# Side-chain requirements for a minibinder to an AP2/ERF domain-containing protein

A binder must reconcile two kinds of chemistry at this site, where nonpolar side chains on the target's strands and an adjacent helix lie among charged glutamates and lysines. Covering the former can mean stripping water from the latter. The target was an AP2/ERF domain-containing protein from a Caulobacteraceae bacterium, possibly a single domain of it, and the binder was a 90-residue helical miniprotein. All structures and binding effects described here were computed, and none was measured.

Target sequence: MKKIALTQGQFAIVDDEDFEELNQVKWCASRDGNTFYALRKGPRNKGQRKSIKMHRYILGLTDPKIFVDHINGNGLDNRRQNLRLCNNQQNQKNQRNRKNQKNRVDFKGVYFDEDIQKYSVSITIEAEKINLGFFSNPIEAAKTYNEAALKLFGQYAQLNEL

Starting binder sequence: MRFKEVPMKFPEMSEKEEKIQEEIMEELDKKAEEKEKKLSPEELKKFRLKSLAAGLKALKKKIPPERLALASRNFMDNWFAMVEKIEKNQ

Folding the sequences together gives this model.
Amino acid sequence: MKKIALTQGQFAIVDDEDFEELNQVKWCASRDGNTFYALRKGPRNKGQRKSIKMHRYILGLTDPKIFVDHINGNGLDNRRQNLRLCNNQQNQKNQRNRKNQKNRVDFKGVYFDEDIQKYSVSITIEAEKINLGFFSNPIEAAKTYNEAALKLFGQYAQLNEL
Amino acid sequence: MRFKEVPMKFPEMSEKEEKIQEEIMEELDKKAEEKEKKLSPEELKKFRLKSLAAGLKALKKKIPPERLALASRNFMDNWFAMVEKIEKNQ
Repeated sequence: MKKIALTQGQFAIVDDEDFEELNQVKWCASRDGNTFYALRKGPRNKGQRKSIKMHRYILGLTDPKIFVDHINGNGLDNRRQNLRLCNNQQNQKNQRNRKNQKNRVDFKGVYFDEDIQKYSVSITIEAEKINLGFFSNPIEAAKTYNEAALKLFGQYAQLNEL
Repeated sequence: MRFKEVPMKFPEMSEKEEKIQEEIMEELDKKAEEKEKKLSPEELKKFRLKSLAAGLKALKKKIPPERLALASRNFMDNWFAMVEKIEKNQ
């Protein structure tokens, strides 16, 4: 593996085979949730510049319907073995308990927020993501999710085991 | 109005926040009453979830972010209490 320097004192991890092409331009670190991603700005088009994400560039992806997931949850680890292709349907099937490695929580709709040091709870209703609160105790967070899910989905609710 | 009988379940809600929720519920109820009479049971269930989502979206625009989670939970509880009361009266 080799490292590419980013802004903010961060480094991207890449395969040796990808290093020479990737290292010909400057890359930025961009924070998204509890991890960083490597990206750069593309050419300006109609006053806008699109972000080019390193992991998508490595895989040659231009179709916005194809998503890339970092298997270990580290958005700066862009070795091909750490990159998984998925589509929106697969992403929906895997959304239960999905999280990066640092913020792993085993409950639906619950994730640990590093900035506020509490568990955040959310649920989606007709494509609207609703935040239900922040909790110091992950069991209280999981209960809050279950209460909302029962009211919304009844017998079809997929609940956290408590 | 049907929503005026909805119980208050979160006593830490402010009077301003309660008024905002009442106004949103009233607007949604006004739009819903005529339409609900024309819907099948399956269509009605879907329509009510869409209305709830629209109400929560409107709440997000009017409630400060630090209060939004509490207000959203209170709104949902009042919404389902209203639906239950309508079902008993019909």

In the starting model, the binder's helix 2 lay against target Ile125, Glu126, Glu128 and Ile130, while helix 3 met target Leu132, Lys151 and Leu152. Each mutant was made from and compared with the reference, the best design up to that point.

## 1. Phe80 to Asp

Mutating binder Phe80, in helix 3, to Asp was predicted to destabilize the complex. The ring had rested on target Lys151 and Leu152, whereas Asp reached only Lys151. Binder Met76 gained contact with Leu152, but this apparently did not make up for the lost aromatic surface.

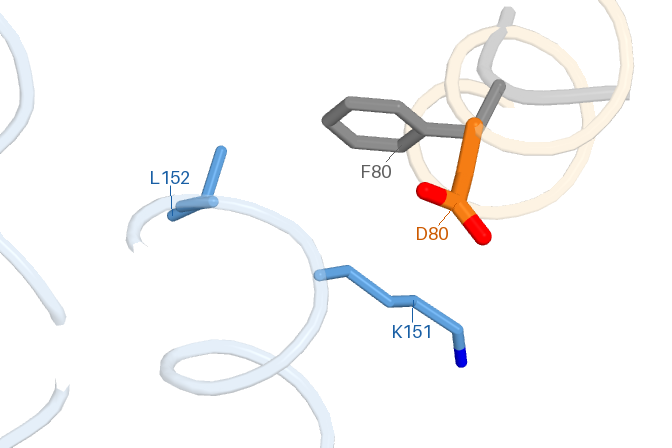
Phe80 to Asp beside target Lys151 and Leu152, with the old side chain in gray, the new one in orange and target residues in blue. The close-ups each come from a single predicted structure, whose polar contacts are dashed; the text counts only contacts that most of the models share.

## 2. Met76 to Asp

With Asp replacing Met76 in helix 3, the modelled interface deteriorated sharply. Met had only grazed target Ile125 and Leu132, yet the mutant could not be placed reliably on the target. Burying a carboxylate among these nonpolar residues was probably too costly.

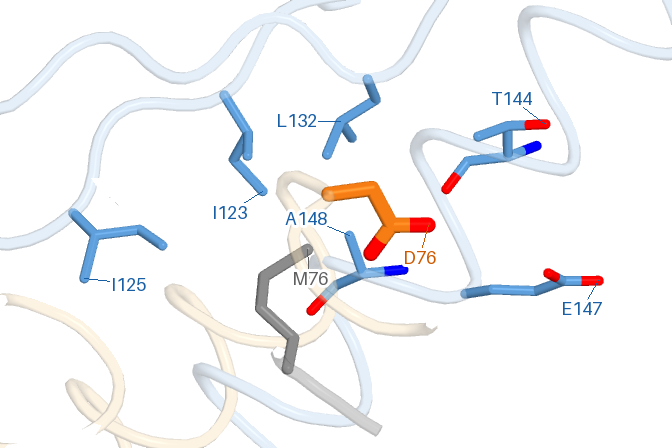
Met76 to Asp, overlaid on the reference pose, near target Ile125, Leu132, Glu147 and Ala148.

## 3. Lys50 to Tyr

Changing Lys50 in helix 2 to Tyr was predicted to be deleterious. Both side chains lay against target Glu126, and binder Met76 gained contact with target Leu152. Although Lys had formed no salt bridge, its positive charge may have suited this acidic loop better than a neutral ring.

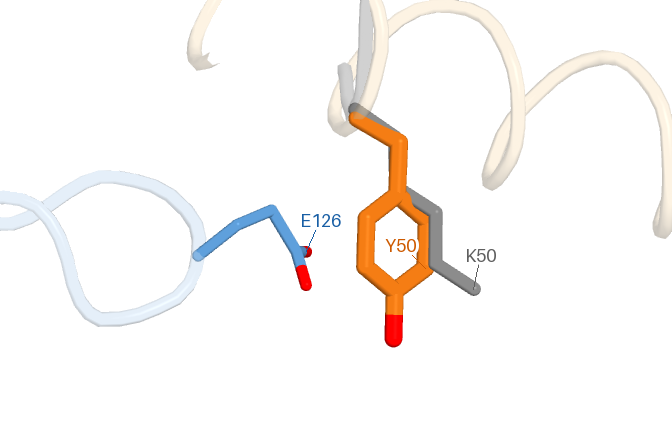
Lys50 to Tyr next to target Glu126.

## 4. Pro65 to Tyr

Replacing Pro65 in helix 3 with Tyr was predicted to stabilize the complex. Pro had made no persistent contact, while Tyr just reached target Phe134. The ring may have begun to cover this aromatic residue, though so light a contact leaves room for an effect of removing proline on the helix itself. This mutant became the reference.

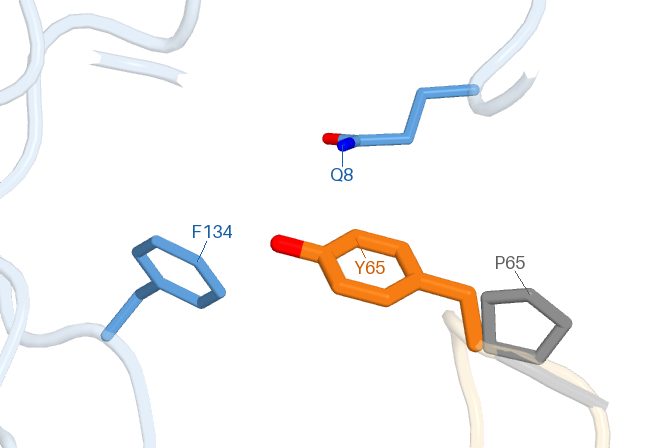
Pro65 to Tyr, with the earlier binder overlaid on the new pose, near target Gln8 and Phe134.

## 5. Lys50 to Asp

The mutation of Lys50 to Asp was predicted to destabilize the complex. The packing of Lys against target Glu126 gave way to a close approach of two negative charges. Repulsion was a likely cause, and the Tyr and Asp results together suggested a preference for positive charge here.

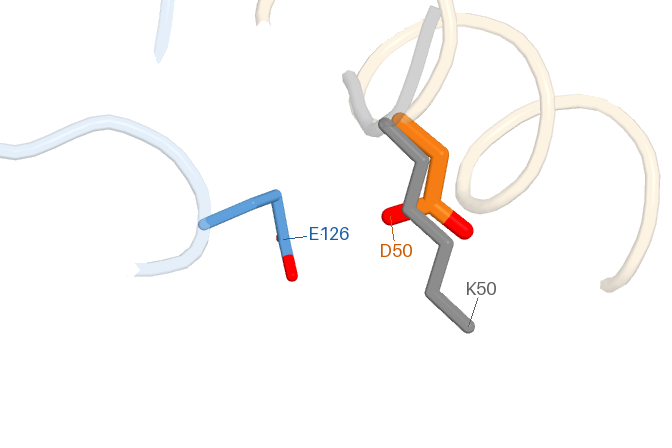
Lys50 to Asp next to target Glu126.

## 6. Tyr65 to Glu

The modelled interface deteriorated when Tyr65 was changed to Glu. The light contact with target Phe134 disappeared and nothing lasting replaced it. Glu, like Tyr, lacks proline's backbone constraint, so the aromatic ring itself probably mattered. Tyr65 was retained.

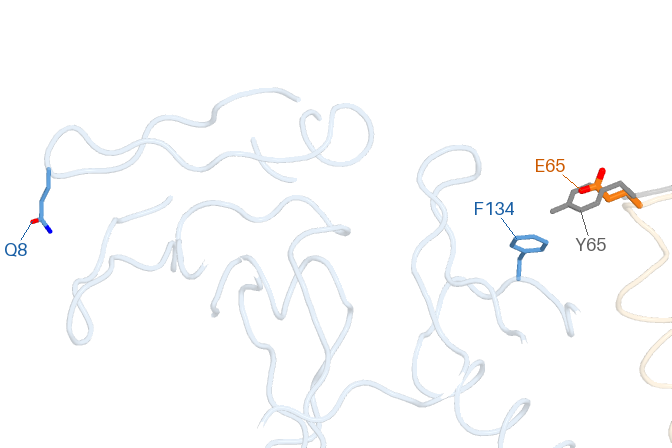
Tyr65 to Glu near target Gln8 and Phe134.

## 7. Ser72 to Lys

Mutating Ser72 in helix 3 to Lys was predicted to be deleterious. Ser had lightly brushed target Ile130 and Asn131; Lys formed a salt bridge with target Glu128 and a hydrogen bond to the backbone of target Lys129.

The binder also shifted. Its Leu49 gained contact with target Leu152 and Phe153, and its Leu52 with Ile125, but binder Lys50, Ala53 and Ala69 lost their packing on Glu126, Ile125 and Leu132, respectively. The new polar bonds seemingly did not repay the rearrangement that accompanied the long side chain.

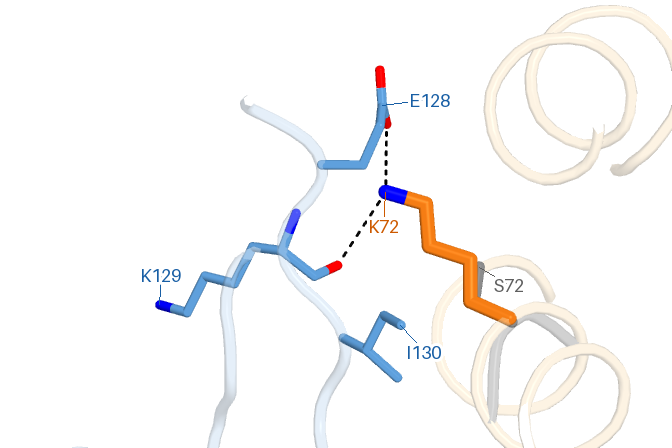
Ser72 to Lys, with the earlier binder overlaid on the new pose, beside target Glu128, Lys129 and Ile130.

## 8. Leu56 to Arg

Replacing Leu56 in helix 2 with Arg was predicted to destabilize the complex severely. Leu had packed against target Ile130, and the mutant had no dependable binding orientation. A long, charged side chain was presumably a poor substitute in this close hydrophobic pairing.

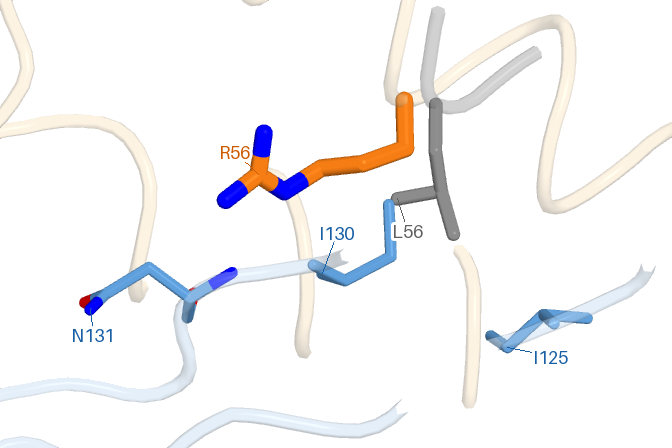
Leu56 to Arg, overlaid on the reference pose, near target Ile125, Ile130 and Asn131.

## 9. Asp77 to Asn

Changing Asp77 in helix 3 to Asn was predicted to be neutral. A salt bridge with target Lys151 became a hydrogen bond to the same residue, suggesting that the negative charge added little. The reference kept Asp77.

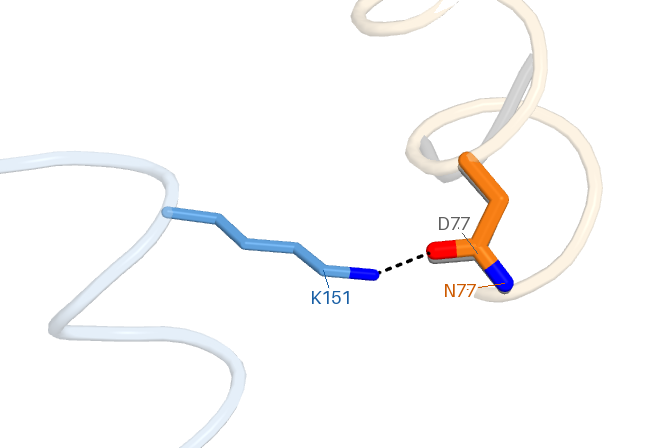
Asp77 to Asn, with the earlier binder overlaid on the new pose, beside target Lys151.

## 10. Leu52 to Gln

With Gln in place of Leu52 in helix 2, the modelled interface deteriorated greatly. Leu had made only glancing contact with target Ile125 and Leu152, but the mutant's position on the target became uncertain. The amide may have been unable to satisfy its hydrogen bonds in these nonpolar surroundings, or may have disturbed the binder's own packing.

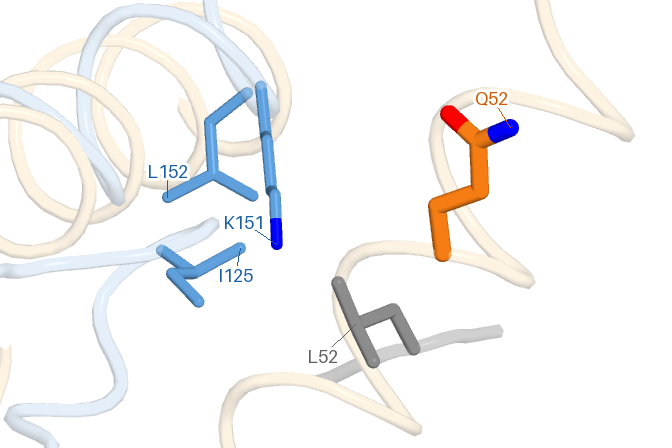
Leu52 to Gln, overlaid on the reference pose, near target Ile125, Lys151 and Leu152.

## 11. Ala54 to Ile

The mutation of Ala54 to Ile, in helix 2, was predicted to be strongly deleterious. Ala had no regular contact with the target, and no credible bound arrangement emerged for the mutant. Interface contacts did not explain this result; the larger, branched side chain may have disrupted helix packing within the binder.

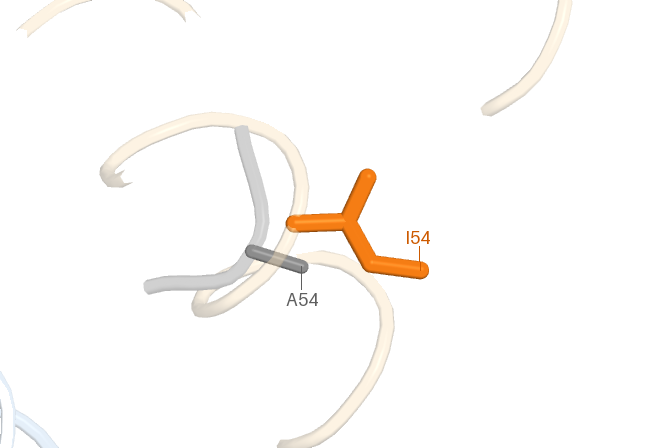
Ala54 to Ile, overlaid on the reference pose, with no target residue near enough to be drawn.

## 12. Lys57 to Arg

Exchanging Lys57 in helix 2 for Arg was predicted to destabilize the complex markedly. Lys had lain against target Glu128, whereas the mutant could not be positioned with confidence. Since the charge was conserved, the bulkier guanidinium group may have been responsible, although no contact established this.

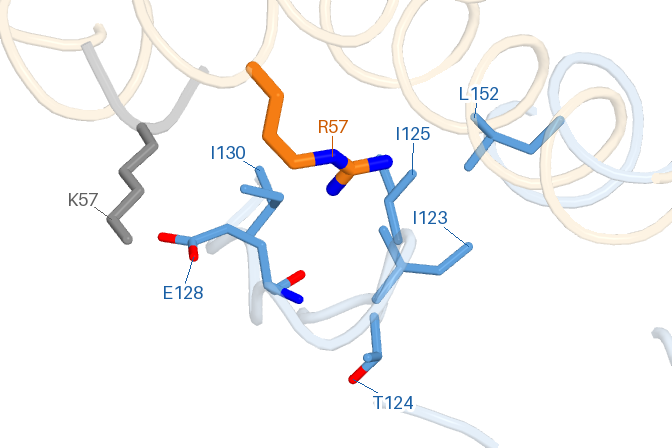
Lys57 to Arg, overlaid on the reference pose, near target residues including Ile125, Glu128 and Ile130.

## 13. Lys60 to Gln

The modelled interface improved substantially when Lys60 in helix 2 was changed to Gln. Lys had formed a salt bridge with target Glu128, while Gln only skimmed target Asn131. The binder moved, so that its Lys57 paired with Glu128 and its Ala53 and Lys57 both packed on target Ile130, although binder Ala69 lost contact with target Leu132.

Removing a competing partner for Glu128 may have let helix 2 settle more closely over Ile130. This mutant, which also carried Tyr65, became the reference.

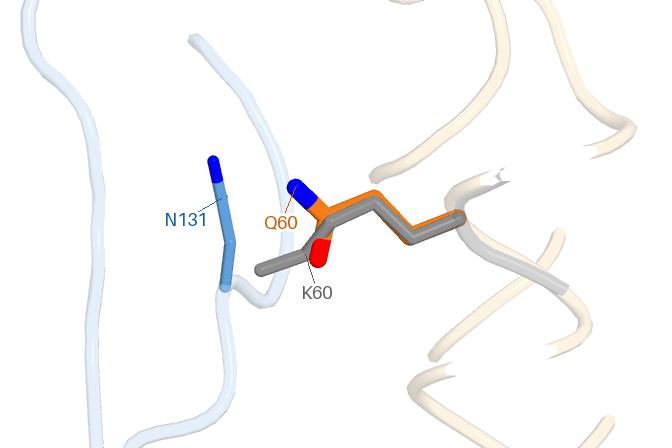
Lys60 to Gln, with the earlier binder overlaid on the new pose, beside target Asn131.

## 14. Ser72 to Pro

Mutating Ser72 to Pro was predicted to be highly deleterious. In the current reference Ser packed on target Leu132, but Pro made only faint contact with Asn131 and Leu132. Binder Ala53, Leu68 and Met76 lost their packing on target Ile130, Gly133 and Lys151, respectively.

Ala53 met target Glu128 instead, and hydrogen bonds formed from binder Gln60 to the Asn131 backbone and between the Leu68 and Gly133 backbones. These gains were probably outweighed by proline's distortion of helix 3. Taken with the Lys mutant, this suggested a need for a small residue compatible with a helix.

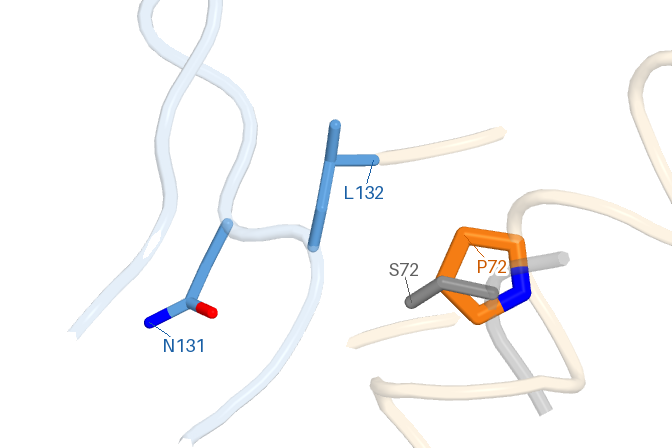
Ser72 to Pro beside target Asn131 and Leu132.

## 15. Asp77 to Lys

Changing Asp77 to Lys was predicted to leave the stability of the complex about the same. The salt bridge with target Lys151 was lost, and the new side chain made marginal contact with target Glu147. Tolerance of both Asn and Lys suggested an exposed position where water weakened charge interactions. Asp77 remained in the reference.

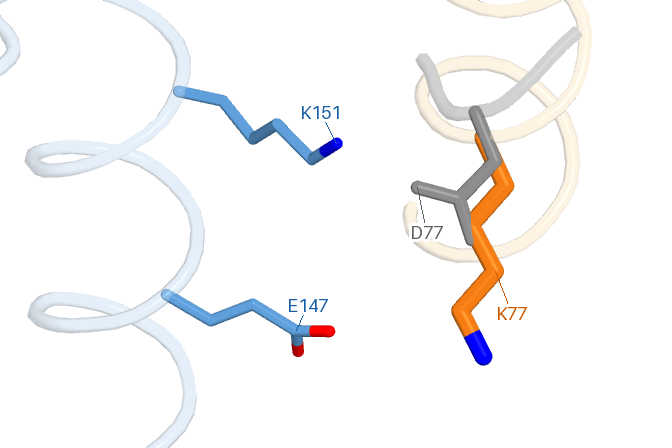
Asp77 to Lys near target Glu147 and Lys151.

## 16. Leu52 to Ile

The mutation of Leu52 to Ile was predicted to be neutral. Ile packed more fully against target Leu152 than Leu had, while binder Lys57 lost its packing on target Glu128. The contrast with Gln suggested that nonpolar character mattered more than exact shape. The reference kept Leu52.

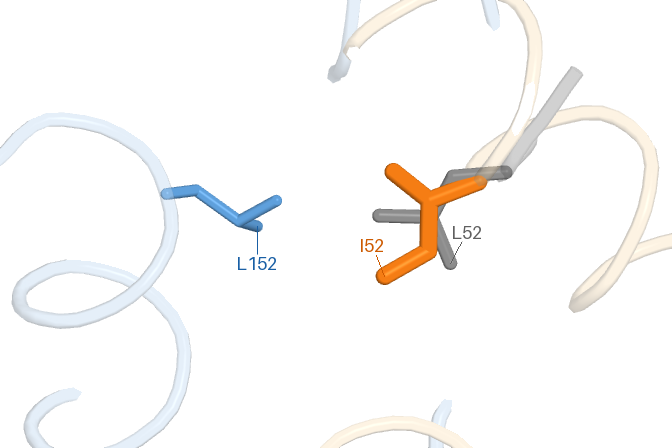
Leu52 to Ile beside target Leu152.

## The resulting design and the target's preferences

The best design was mutant 13, which combined Pro65 to Tyr with Lys60 to Gln. It was predicted to form a much more stable complex than the starting binder, with a confidently modelled interface.

Final binder sequence: MRFKEVPMKFPEMSEKEEKIQEEIMEELDKKAEEKEKKLSPEELKKFRLKSLAAGLKALQKKIPYERLALASRNFMDNWFAMVEKIEKNQ

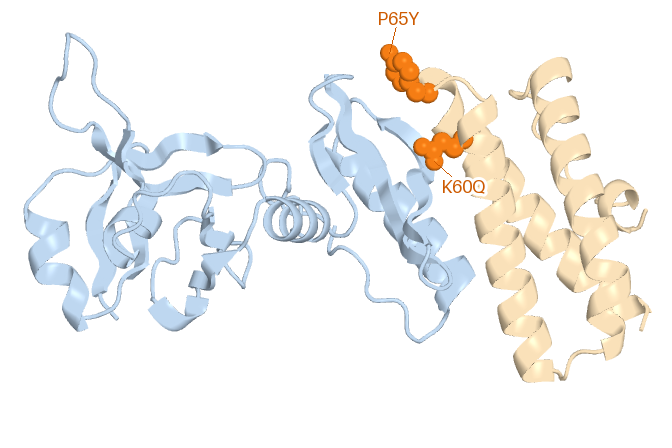
The final complex, with the target in pale blue, the binder in pale orange and the side chains that differ from the start as orange spheres.

The predictions favored a nonpolar center with polar residues around it. On helix 2, binder Ala53 and Leu56 covered target Ile130, with Ala53 also meeting Ile125, and position 52 accepted Leu or Ile near target Leu152. On helix 3, binder Met76 lay on target Ala148, Lys151 and Leu152, and Phe80 on Lys151. Aromatic Tyr65, preferred over Pro and Glu, packed on target Ile116 and Phe134 in the final model, while small Ser72 fitted against Leu132.

Along the target's acidic edge, the predictions favored Lys at binder position 50 beside Glu126, Lys rather than Arg at 57 to pair with Glu128, and neutral Gln rather than Lys at 60. Position 77 tolerated negative, neutral and positive polar side chains. The choices to avoid, by these predictions, were polar or charged replacements at 52, 56, 76 and 80, an acid or an aromatic ring at 50, a bulky branched residue at 54, and a long side chain or proline at 72.